Student: A tryptophan lies among leucines and acidic residues at the site on our target, a DUF4365 domain-containing protein from Streptomyces.

The target sequence is: MSLNQDNRQGFYGEAFFQATVAAAGFTAQKQAEADLYLTDFDVGHPGPLGRLRYPKIGVQVKSSRNARLTQNDVRYKLKSKYYNELARPAHEWASPTFLVVVLVPKDPDDWMEVSADQLVLKDAAYWTCLHGQRQRQDLHPDTKVTLSVPRANLLTAEALRDMFDLADELRFQGQGVPVQ

The starting minibinder, 72 residues long, is: SPRAYIFTLGDLRVMVRVQKVQPPIVVTYADGRTLEISTKGDIATVRSGKNEKEYRLQDGSKITLVKEKLAN

Tutor: All structures and binding effects here are predictions, not experimental measurements.

Student: What happens with lysine in place of the binder's Ala4?

Tutor: Predicted binding is sharply reduced. Ala4, on the first strand, nestles against target Trp127, Asp162 and Leu166. The candidate has no reliable bound arrangement, probably because a long, charged side chain cannot fit there.

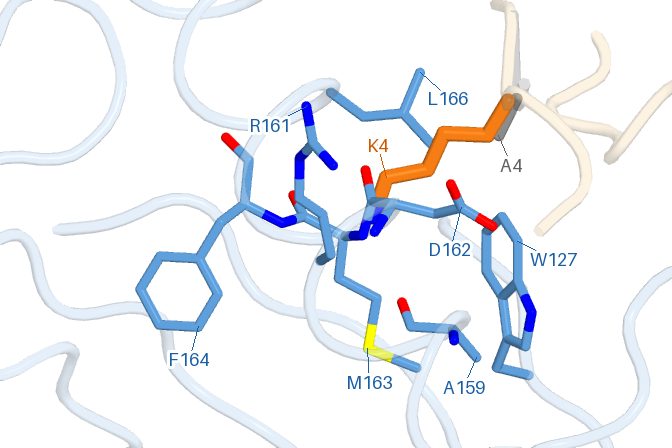
Lysine (orange) in place of Ala4 (gray), overlaid on the parent's pose, with target residues including Trp127, Asp162 and Leu166 in blue. In every panel, a dashed line is a polar contact in that particular model; the description keeps to bonds found in a majority of the models.

Student: And arginine in place of Ile25, with phenylalanine in place of Tyr29?

Tutor: This candidate scores far below the parent sequence and cannot be placed with confidence. On the parent's third strand, Ile25 rests against target Ala152, while Tyr29 grazes target Gln133. Disturbing the nonpolar Ala152 contact may be costly, but either change could be responsible.

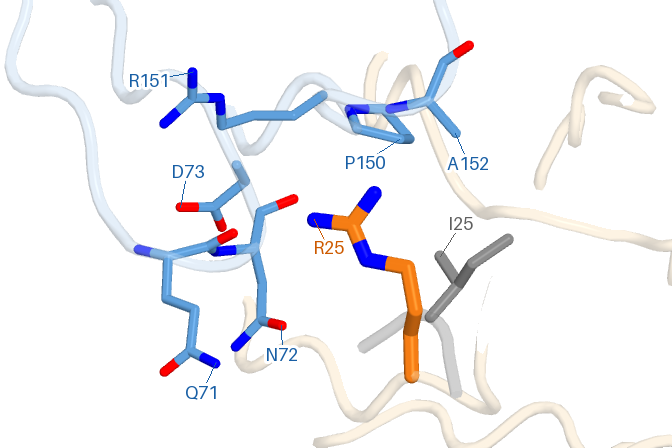
Arginine in place of Ile25, overlaid on the parent's pose near target Asn72, Pro150 and Ala152.

Student: What about proline in place of Ala4?

Tutor: The modelled interaction gets weaker, and the packing against target Trp127, Asp162 and Leu166 gives way to an uncertain pose. Proline is compact, but its restricted backbone and missing amide hydrogen probably suit this strand poorly.

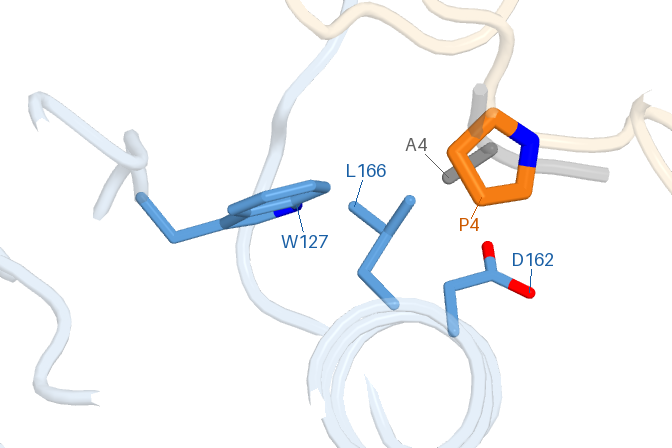
Proline in place of Ala4, with target Trp127, Asp162 and Leu166.

Student: Aspartate in place of Pro2, plus arginine in place of Gln19?

Tutor: Predicted binding is improved, and this becomes the parent sequence. Neither original loop residue has a stable target contact, nor does Asp2, but Arg19 hydrogen-bonds to the backbone of target Ala152. Binder Arg17 also settles against target Asp162. These gains may outweigh losing Asp31's salt bridge to target Arg134 and Ser61's packing against target Asp165, though neither change is tested alone.

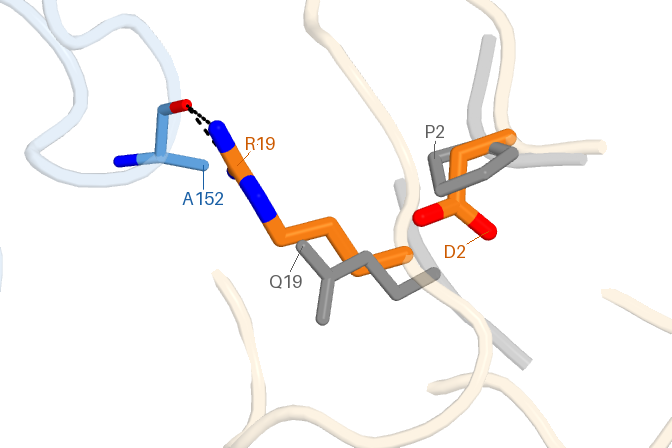
Arginine in place of Gln19 and aspartate in place of Pro2, with target Ala152.

Student: How about isoleucine in place of Arg13 and lysine in place of Arg17?

Tutor: The modelled interaction gets stronger, so both second-strand changes carry forward. Arg13 lies against target Gly132, whereas Ile13 covers Gln133 too. Lys17 keeps the backbone hydrogen bond to target Asn153 and the packing and salt bridge with Asp162, but gives up the bridge to Glu158. Binder Val27 loses contact with target Pro150. Broader packing at position 13 might compensate, but the two effects cannot be separated.

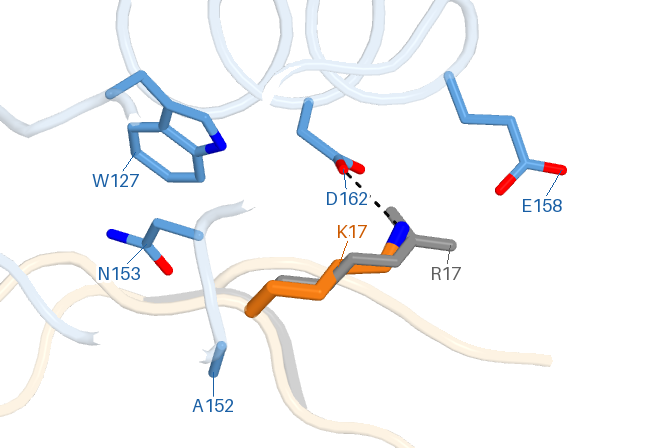
Lysine in place of Arg17, with target residues including Asn153, Glu158 and Asp162.

Student: Lysine in place of Pro23?

Tutor: It scores above the parent sequence and is kept. The loop proline has no lasting target contact, while lysine brushes target Gln71, and binder Val27 regains target Pro150. A more flexible loop may help the adjoining strand settle.

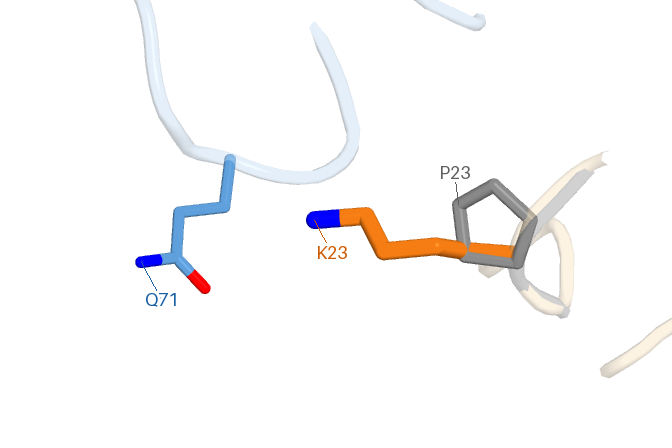
Lysine in place of Pro23, with target Gln71.

Student: What does methionine in place of Arg19 do?

Tutor: It reduces predicted binding. Methionine touches target Ala152 but loses the hydrogen bond to its backbone. Although binder Lys17 gains a salt bridge to target Glu158, the result suggests that a hydrogen-bond donor serves this loop position better.

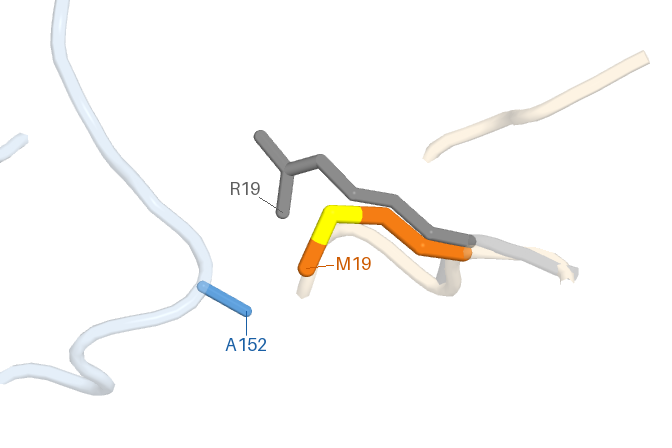
Methionine in place of Arg19, with target Ala152.

Student: Leucine in place of Ile13, together with glutamate in place of Val16?

Tutor: The modelled interaction gets much weaker, leaving no trustworthy pose. In the parent sequence, Ile13 meets target Gly132 and Gln133, and Val16 meets target Pro150. Pressing a charge against that nonpolar ring is a plausible problem, though leucine's different branching could contribute.

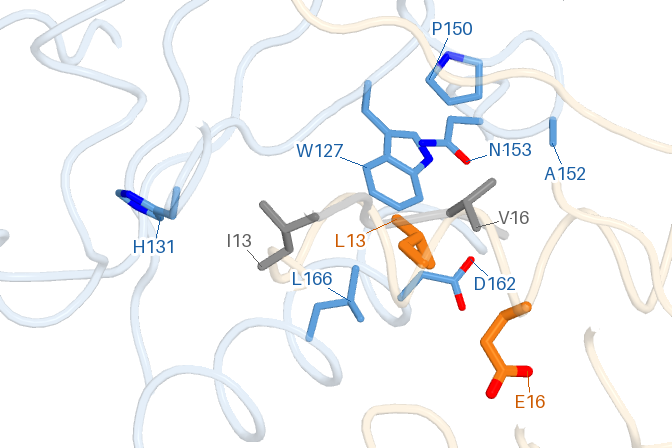
Leucine in place of Ile13 and glutamate in place of Val16, overlaid on the parent's pose near target Trp127, His131 and Pro150.

Student: Aspartate in place of Asn51, with proline in place of Ile63?

Tutor: This candidate scores below the parent sequence. These positions, on the sixth and seventh strands, make no consistent target contact before or after. Neighbouring Lys62 loses its salt bridge to target Glu169 but also escapes the like charge of target Arg51, so the contacts offer no clear explanation.

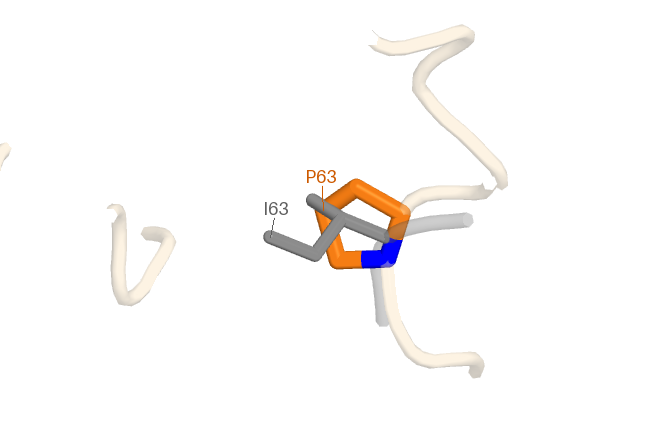
Proline in place of Ile63, with no target residue near enough to show.

Student: And glutamate in place of Leu65?

Tutor: Predicted binding is essentially unchanged, and the parent sequence stays. Neither side chain at this seventh-strand position engages the target steadily, which may be why the charge is tolerated.

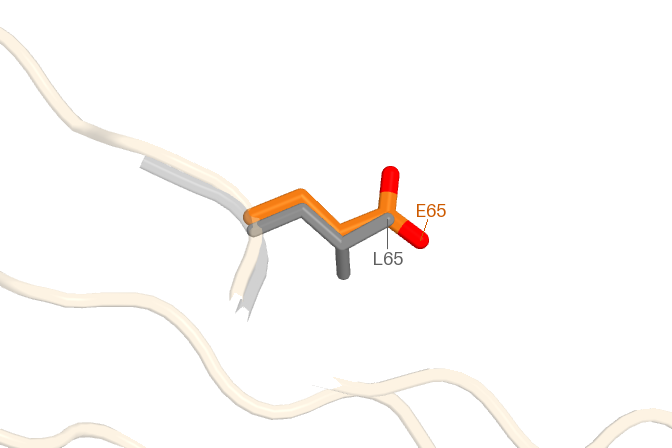
Glutamate in place of Leu65, with no target residue in range.

Student: Tyrosine in place of both Pro24 and Ser61?

Tutor: Predicted binding is greatly reduced. Pro24 has no regular partner, and Ser61 only skims target Asp165 and Glu169. In the altered loops, Tyr24 grazes target Asn72, while Tyr61 hydrogen-bonds to target Asp162 and Asp165 and leans on the latter. Lys17 gains a bridge to target Glu158 but stops packing against Asp162, Ile13 loses target Gln133, and Arg19 loses its bond to target Ala152. The added bulk may buy new contacts at the expense of better ones.

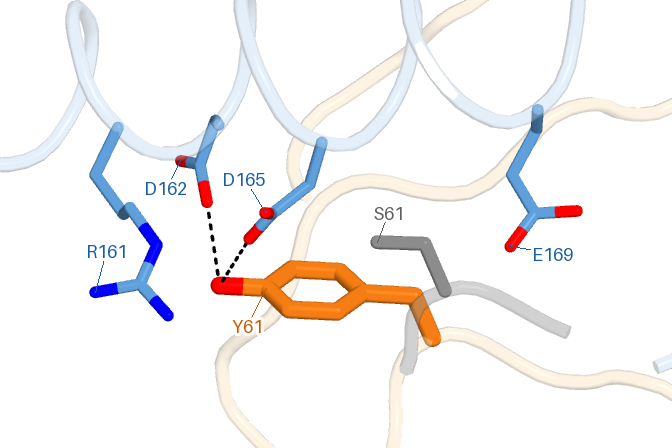
Tyrosine in place of Ser61, with target Arg161, Asp162, Asp165 and Glu169.

Student: What if proline in place of Ile63 comes with serine in place of Thr64?

Tutor: That scores about level with the parent sequence, which is retained. Neither position holds a target contact in either version. Lys62 again leaves target Arg51 and loses its bridge to target Glu169, but now it and Ile6 pack against that glutamate, and Lys17 pairs with target Glu158. Proline here can apparently be tolerated, depending on the accompanying change.

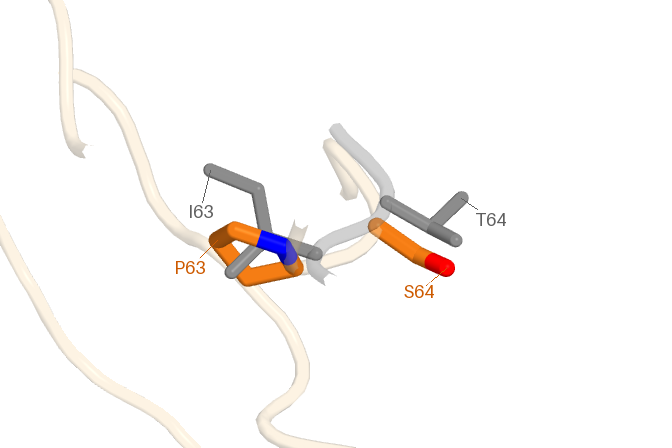
Serine in place of Thr64 and proline in place of Ile63, with no target residue close enough to draw.

Student: Glycine in place of Ala4, and alanine in place of Asp31?

Tutor: The modelled interaction gets far weaker, with no dependable placement. Glycine removes the methyl group facing target Trp127, Asp162 and Leu166 and may loosen the strand. Loop residue Asp31 only lightly touches target Arg134 and Arg136, making position 4 the likelier cause, though it is not isolated.

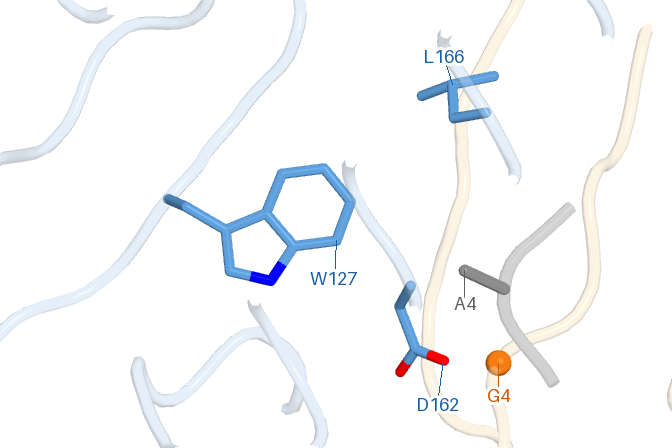
Glycine in place of Ala4, with target Trp127, Asp162 and Leu166.

Student: Leucine in place of Val16, with arginine in place of Lys62?

Tutor: It scores far below the parent sequence, and its pose is unresolved. In the parent, Val16 sits against target Pro150, while Lys62 pairs with target Glu169 near Arg51. Both changes preserve chemical character but add size, so shape may matter at either position.

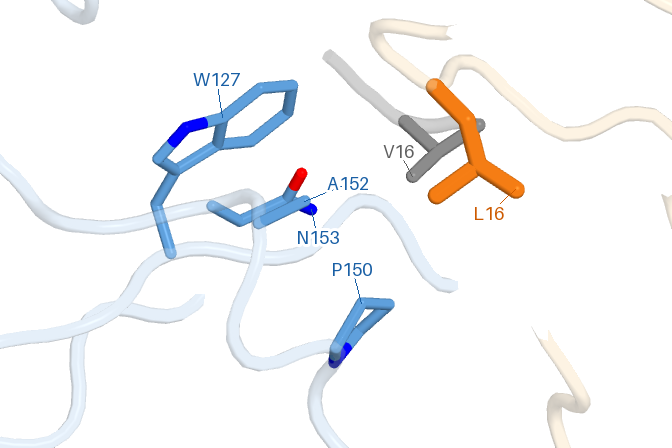
Leucine in place of Val16, with target Trp127, Pro150, Ala152 and Asn153.

Student: Leucine in place of Ile6, plus serine in place of Thr8?

Tutor: Predicted binding is reduced. On the first strand, Ile6 spans target Leu166 and Leu170, whereas leucine reaches only Leu170. Position 8 has no persistent contact either way. Ile13 gains a backbone hydrogen bond to target Gln133, but Val27 loses target Pro150. Thinner hydrophobic packing may explain the pair's result.

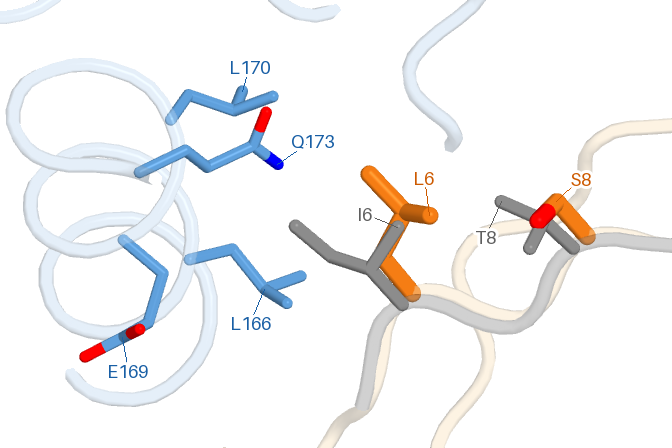
Leucine in place of Ile6 and serine in place of Thr8, with target Leu166, Glu169, Leu170 and Gln173.

Student: Which candidate is best overall?

Tutor: The one carrying Asp2, Ile13, Lys17, Arg19 and Lys23. It scores far above the start, with a confidently predicted interface.

Its sequence is: SDRAYIFTLGDLIVMVKVRKVQKPIVVTYADGRTLEISTKGDIATVRSGKNEKEYRLQDGSKITLVKEKLAN

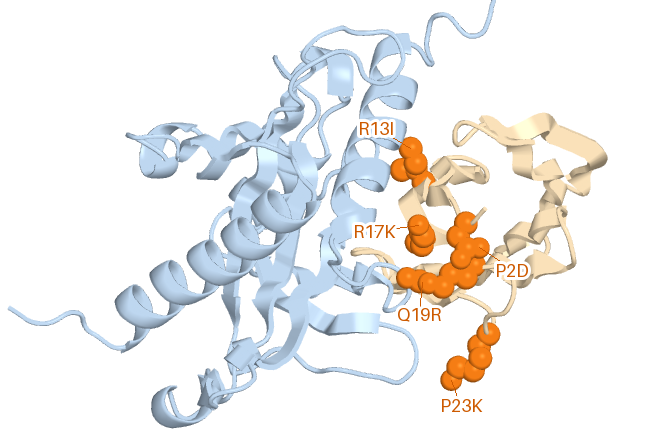
The final complex, with the target pale blue, the binder pale orange and side chains that differ from the start as orange spheres.

Student: So what does this target want from a binder?

Tutor: The predictions favor closely fitted nonpolar side chains: small Ala4 against target Trp127 and Leu166, Ile6 and Met15 across target Leu166 and Leu170, Val16 and Val27 on target Pro150, and Ile25 on target Ala152. Backbone hydrogen bonds link binder Met15 and Lys17 to target Asn153, and Thr28 to target Ser148.

Around these, they favor Ile13 beside target Gly132 and Gln133, a positive charge at 17 for target Asp162, a donor at 19 for the Ala152 backbone, and lysine over proline at 23. They argue against lysine or proline at 4. More tentatively, because the evidence comes from paired changes, they discourage glycine at 4, leucine at 6, charge or extra bulk at 16 and 25, and large aromatics at 24 and 61.